A minibinder for a Bacillota PTS EIIA type-2 domain

The starting design is a helical minibinder of 66 residues, modelled with its first two helices against a PTS EIIA type-2 domain-containing protein from Bacillota.

Target sequence: MELQNLITNDTILIGLNVSNKEECLYKLVESLYKAGFVFDKKEYFDAVLSREKSGTTGIGFGFAIPHGKSKGVQKVGLAFARLDKPVDWQSLDGKPVEAVFMIAVPEESAGNEHLKILSELARKLMDDKFRNEVLSASSASQVVEILGKL

Starting design: SLSRRDTQALFFLQEVDPVIKNAAIDPYFEEKKAIAVDLLDKLIEITTSERVRQKVIDAKNTLNSL

This is the structural model for those sequences.
Amino acid sequence: MELQNLITNDTILIGLNVSNKEECLYKLVESLYKAGFVFDKKEYFDAVLSREKSGTTGIGFGFAIPHGKSKGVQKVGLAFARLDKPVDWQSLDGKPVEAVFMIAVPEESAGNEHLKILSELARKLMDDKFRNEVLSASSASQVVEILGKL
Amino acid sequence: SLSRRDTQALFFLQEVDPVIKNAAIDPYFEEKKAIAVDLLDKLIEITTSERVRQKVIDAKNTLNSL
């Protein structure tokens, strides 16, 4: 699974200014919609909120990976935001979130696509170099390049 | 408090739970099992708490028994 093929410059939001988790989620959904990955913002946003209710997507150390499978998703897509101010996400380590990867999956997907993307992100997020690079990236094209590394 | 590695392991472990719960009815179970086992092996390598490592090992053993 090549994550750089799931994201575009339009779904990379560097310096996003939001006050809370729900506002952040909405901005990311909006970016996926404008880029053509999502065709029904309400349907997809509701799926993401529903997933958040079953357990935090704040994976620790300033990162969150909100996600949802939805009928409102046209094709598998990835969005990234780096937040101007950290936001509470009820993360497992109690720390606020400063970087967010959002994963959108169509409901009729084969069912393993979601887990493949999560597994690849898990691999990258375990790497200190990867985390440091995405936190310090200065452009959307840098984020795409960082995602394309091994 | 939990280490970064143990925190991440616990998060990704909760994403494996539906693979286990839905095993009997999921037509894609064998593909998801293969992916989940590979992920769990990576999590075992990085865990620092014996308690967290054992949770990851238990999930892997459960998957392999299905």
């Amino acid at each position: 699974m090549e994550l750089q093929n799931l994201i575009t410059n339009d779904t990379i939001l560097i310096g996003l200014n939001v006050s809370n988790k729900e506002e952040c989620l909405y901005k990311l959904v909006e970016s996926l919609y404008k880029a053509g990955f999502v065709f029904d913002k309400k349907e997809y946003f509701d799926a993401v909120l529903s997933r958040e209710k079953s357990g935090t997507t704040g994976i620790g150390f300033g990162f969150a990976i909100p996600h949802g499978k939805s009928k409102g998703v046209q094709k598998v897509g990835l969005a990234f935001a780096r937040l101007d101010k950290p936001v509470d996400w009820q993360s497992l380590d109690g720390k606020p979130v400063e970087a967010v990867f959002m994963i959108a999956v169509p409901e009729e997907s084969a069912g393993n696509e979601h887990l493949k993307i999560l597994s690849e992100l898990a691999r990258k997020l375990m790497d200190d170099k990867f985390r440091n690079e995405v936190l310090s990236a200065s452009s959307a094209s840098q984020v795409v390049e960082i995602l394309g590394k091994l | 408090s939990l280490s970064r590695r143990d925190t991440q392991a616990l998060f990704f472990l909760q994403e494996v739970d539906p693979v286990i719960k839905n095993a009997a009815i999921d037509p894609y179970f064998e593909e998801k099992k293969a992916i989940a086992v590979d992920l769990l092996d990576k999590l075992i390598e990085i865990t620092t708490s014996e308690r967290v490592r054992q949770k990851v090992i238990d999930a892997k053993n459960t998957l392999n028994s299905l």

On binder helix 1, F11 lies against target T57, I59, I65 and L92, and E15 forms a salt bridge with target R51. Helix 2 runs along the target's helical stretch from G111 to M126. All structures here are computed, and every statement about binding is a prediction drawn from them, not a measurement. Each design makes one replacement in the working design, the best one so far.

With R to Y at position 4, in helix 1, the binder is predicted to bind about the same, so R4 stays. Arginine touches target F61 and pairs with D128, but sits near the like charge of R131. Tyrosine gives up both charge interactions and rests on target G60, F61 and M126, so gains and losses may cancel.

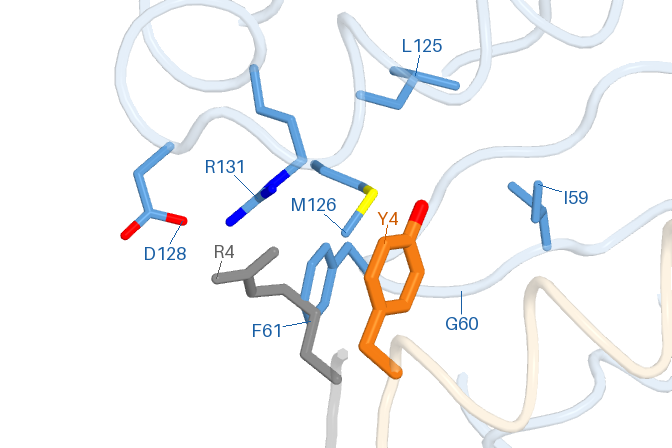
R to Y at position 4 beside target F61, M126, D128 and R131, with the old side chain gray, the new one orange and target residues blue. The close-ups each come from a single predicted structure, whose polar contacts are dashed; the text counts only contacts that most of the models share.

Predicted binding is impaired by E to L at position 31, in helix 2. The glutamate hydrogen-bonds to target N112, which a leucine side chain cannot do. That loss may be the cause, though the variant cannot be placed reliably on the target.

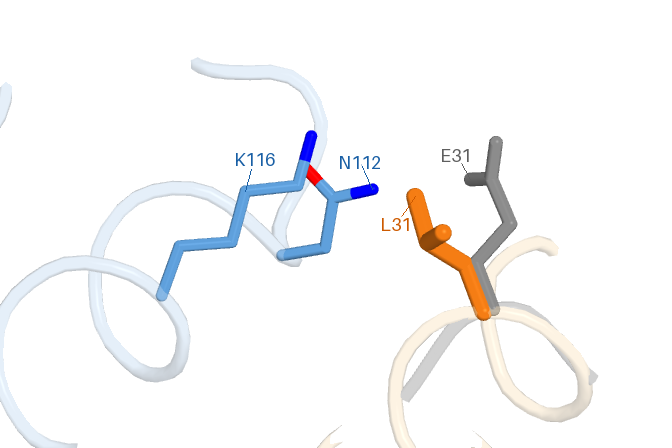
E to L at position 31, laid onto the earlier design's pose, near target N112 and K116.

Per the model, R to I at position 4 probably enhances recognition of the target, and this becomes the working design. Isoleucine keeps the contact with target F61, while binder T7 and Q8 gain hydrogen bonds to the target backbone at I59 and A122, respectively. Tyrosine also removes the charge but brings no benefit, so a compact hydrophobic shape may be what suits this spot.

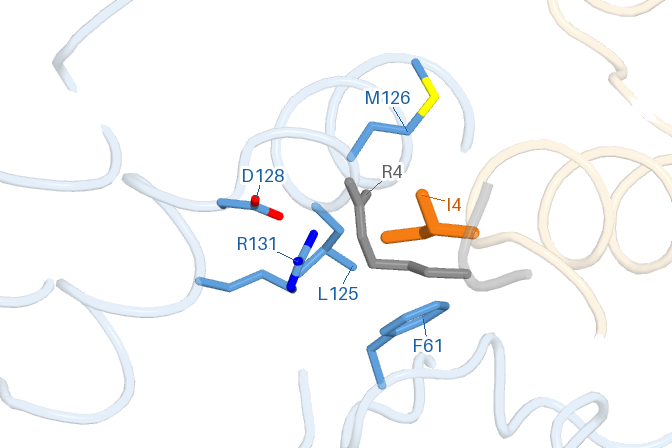
R to I at position 4, with target F61, M126, D128 and R131.

S to V at position 3, in the loop before helix 1, is computed to be unfavorable. Serine only grazes target F61 and valine makes no lasting contact, so the contacts do little to explain the drop.

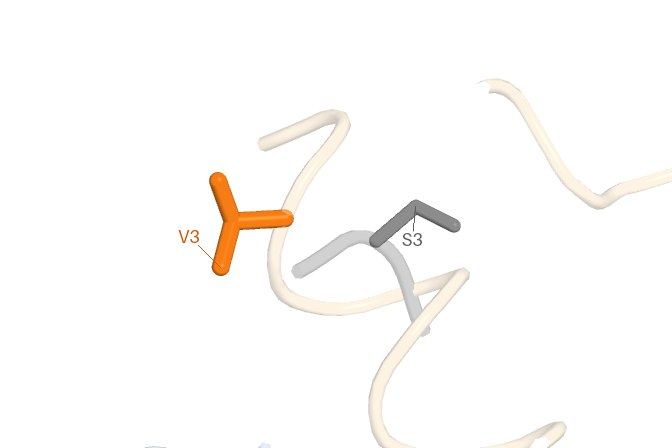
S to V at position 3, with no target residue close enough to draw.

Expected affinity after F to R at position 11 stands far below that of the working design. There the helix 1 ring nestles among target T57, I59, I65, H67 and L118. The arginine variant has no dependable pose, but a charge is likely costly in this largely nonpolar patch.

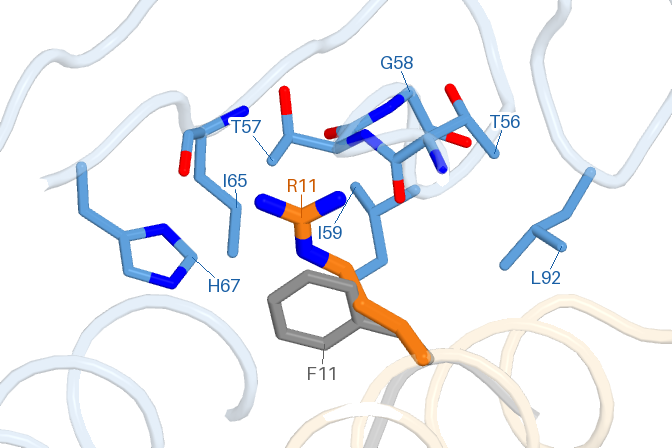
F to R at position 11, laid onto the earlier design's pose, among target T57, I59, I65 and H67.

With Q to V at position 8, in helix 1, the binder is predicted to bind far better, and the replacement is carried forward. Both side chains touch target I59, A122 and M126, although valine gives up the hydrogen bond to the A122 backbone. These nonpolar neighbors probably prefer a small hydrocarbon to an amide, which must shed water to be buried.

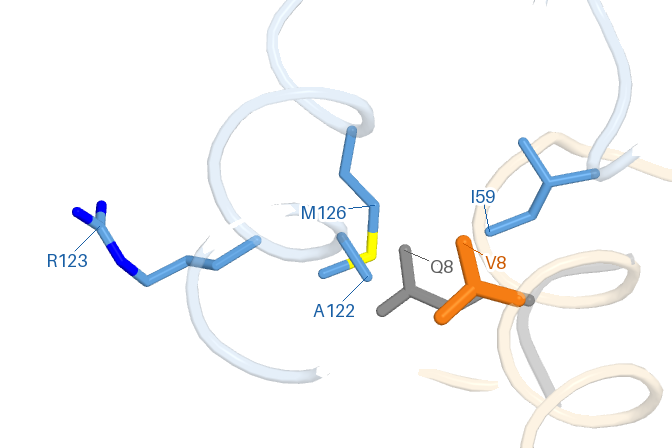
Q to V at position 8, with target I59, A122 and M126.

Modelled binding is essentially unchanged by I to K at position 46, in helix 2, and I46 stays. Lysine still leans on target M126, presumably using its hydrocarbon stem much as isoleucine uses its branches.

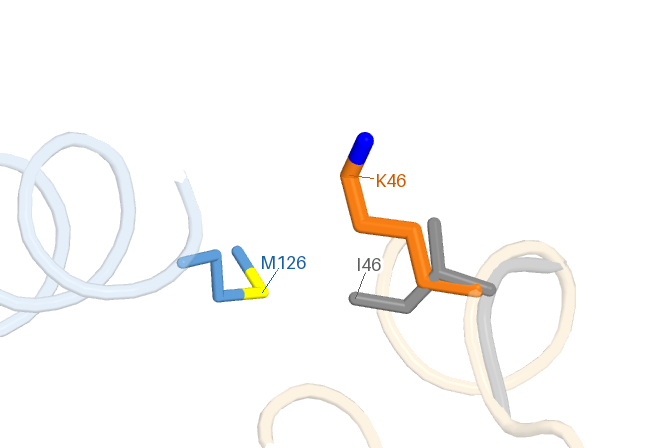
I to K at position 46, beside target M126.

In the model, S to T at position 3 probably leaves recognition intact, and it is not adopted. Either small hydroxyl side chain just brushes target F61.

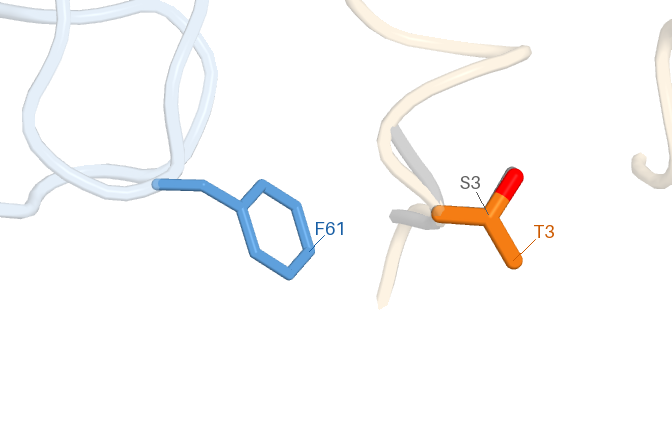
S to T at position 3, near target F61.

K to R at position 55 has no appreciable predicted effect and is set aside. The position is in helix 3, where neither side chain holds a contact with the target.

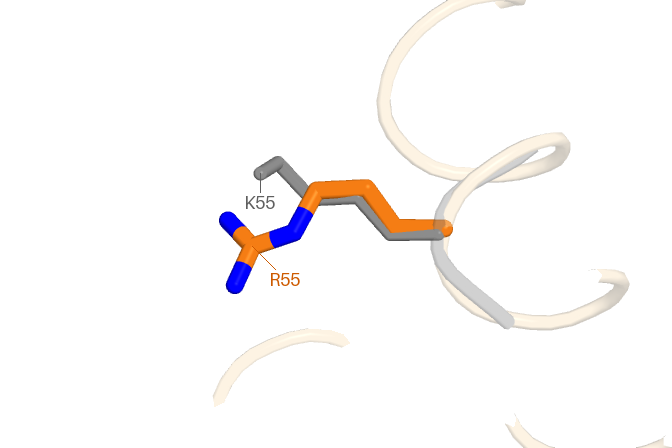
K to R at position 55, with no target residue near enough to show.

Computed affinity after R to A at position 5 stands above that of the working design, so A5 joins I4 and V8. Both residues at this helix 1 position only skim target M126. Elsewhere, binder T7, E31 and K32 gain contacts with target D93, N112 and L115, respectively, while binder V8 and F12 lose some packing. The benefit may be indirect, from alanine's preference for helices or a small shift in how the binder sits.

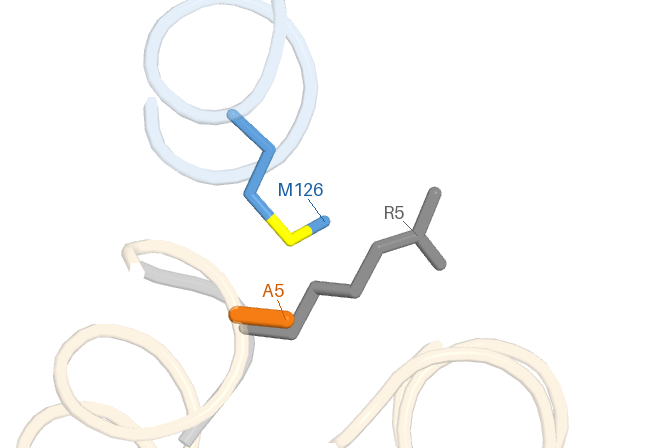
R to A at position 5, near target M126.

With K to S at position 42, in helix 2, the binder is expected to bind about as well, and K42 remains. Lysine hardly meets target R123, whereas serine hydrogen-bonds to it. The new bond may be worth little more than the bonds to water it displaces.

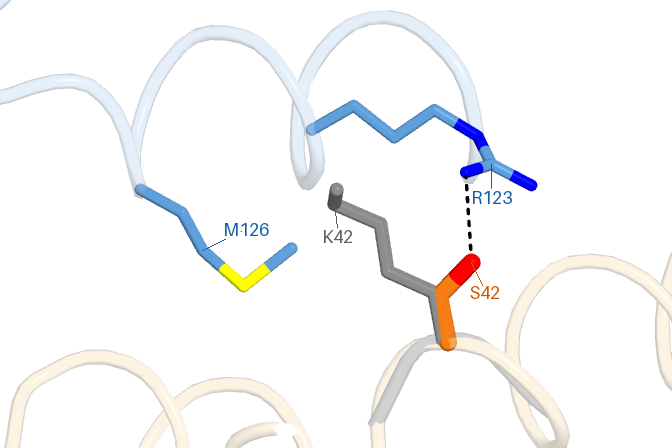
K to S at position 42, with target R123 and M126.

Predicted binding is severely impaired by A to K at position 36, in helix 2. Each residue makes only glancing contact with target L115, but in the variant binder I35 loses its packing on that leucine and binder D38 loses its salt bridge to target R123. A long, charged side chain may disturb the seating of the helix.

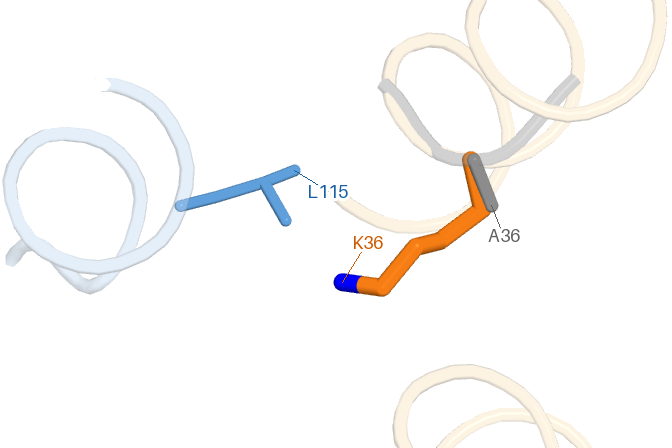
A to K at position 36 near target L115, with the old binder laid onto the new pose.

Per the model, F to R at position 11, now in the working design carrying V8 and A5, probably impairs recognition. Arginine still reaches target T57, I59 and I65 and hydrogen-bonds to H67, but it loses target L118 and brings a positive charge close to target R51. Repulsion and the missing ring likely outweigh the added bond.

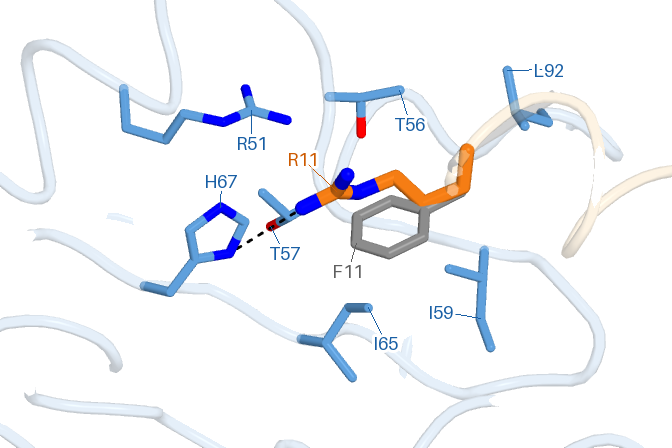
F to R at position 11, with target R51, T57, I59, I65 and H67.

K to E at position 42 is computed to have no real effect and is not kept. Glutamate turns a marginal contact with target R123 into a salt bridge. Since lysine, serine and glutamate fare alike, the position seems to contribute little.

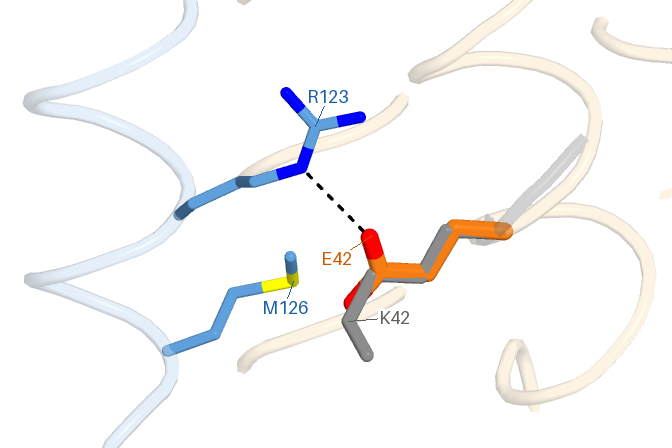
K to E at position 42, with target R123 and M126.

Expected affinity after S to T at position 3, this time alongside A5, is about level with that of the working design, so S3 stays. The touch on target F61 remains faint, and binder K32 loses its packing on target G111 at no evident cost.

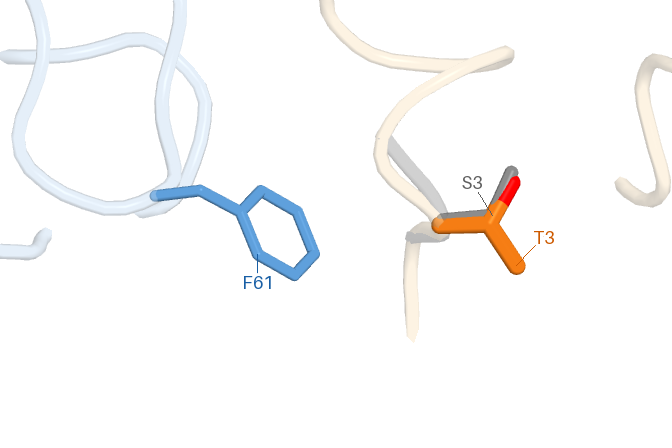
S to T at position 3, beside target F61.

With L to S at position 39, in helix 2, the binder is predicted to bind worse. Leucine lies across target S119 and R123. Serine offers just a hydrogen bond to S119, and the salt bridge from binder D38 to target R123 disappears. Leucine's bulk probably fills the space between the helices and supports that pairing.

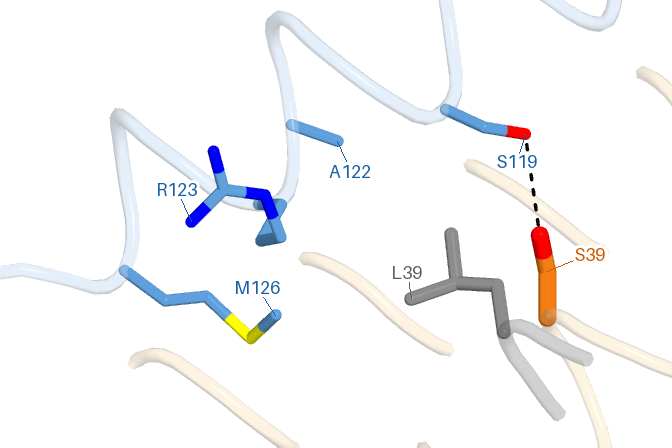
L to S at position 39, with target S119, A122, R123 and M126.

Modelled binding is about unchanged by Y to S at position 28, in the loop before helix 2, and Y28 is retained. Tyrosine rests on target G111, while serine scarcely reaches G111 and N112, which suggests the ring is dispensable.

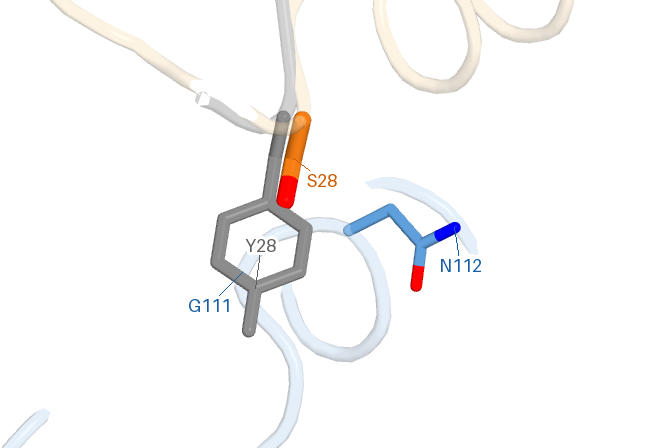
Y to S at position 28, near target G111 and N112.

According to the model, A to V at position 36 probably leaves recognition intact, and A36 stays. Valine meets target L115 more fully than alanine does, but binder F12 loses its contact with that leucine, which may offset the gain.

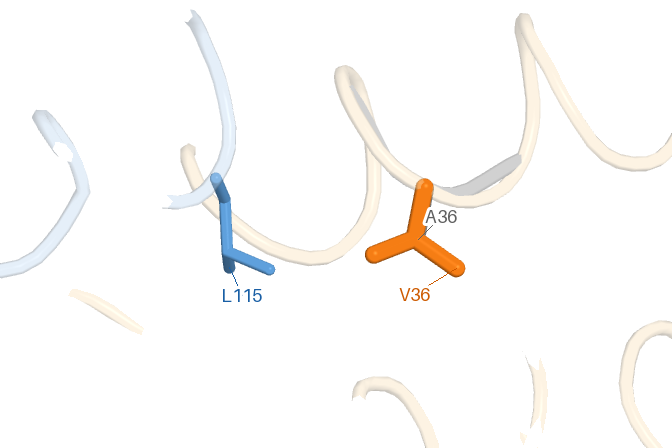
A to V at position 36, beside target L115.

I to V at position 46 is predicted to be roughly neutral and is not carried forward. The shorter side chain nearly loses touch with target M126, so close packing here appears optional.

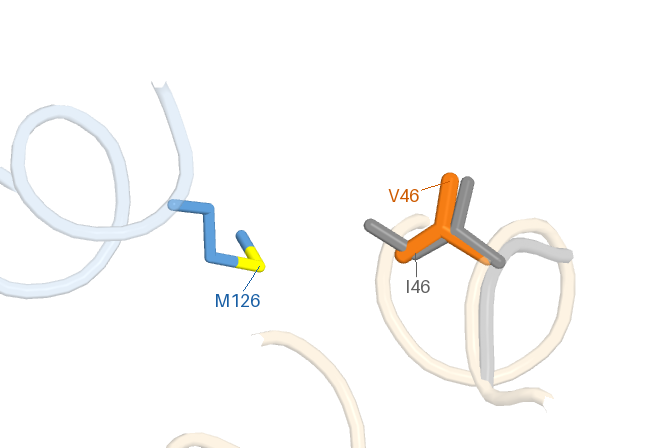
I to V at position 46, beside target M126.

The best design overall combines R to I at position 4, R to A at position 5 and Q to V at position 8. It is predicted to bind far better than the start, and its interface is modelled with confidence.

Final design: SLSIADTVALFFLQEVDPVIKNAAIDPYFEEKKAIAVDLLDKLIEITTSERVRQKVIDAKNTLNSL

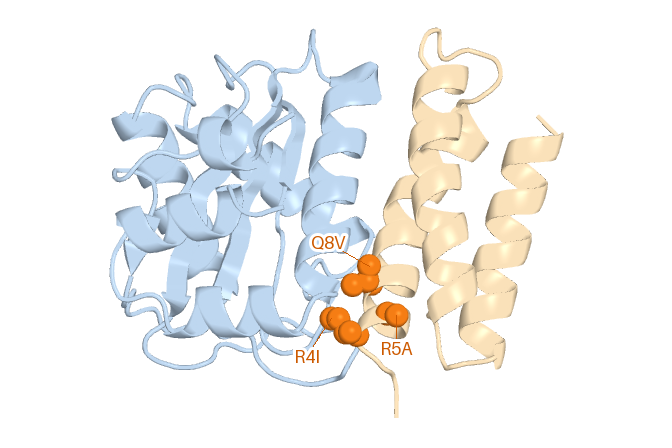
The final complex, with the target pale blue, the binder pale orange and the side chains that differ from the start as orange spheres.

Against this target, the predictions favor a largely nonpolar face on binder helix 1: isoleucine at position 4 against target F61 and M126, valine at 8 against target I59 and M126, and phenylalanine at 11 in the patch around target I59, I65 and L118. Alanine is preferred to arginine at position 5. On helix 2 they favor glutamate at 31 to bond with target N112, a small nonpolar residue at 36, and leucine at 39 against target S119 and R123. Salt bridges from binder E15 to target R51 and from binder D38 to target R123 also belong to the modelled interface, though neither position is varied.

Binder positions 28, 42, 46 and 55 tolerate the replacements tried, and an added polar bond at 42 brings no predicted gain. The predictions argue against arginine at 11, lysine at 36, leucine at 31, serine at 39 and valine at 3.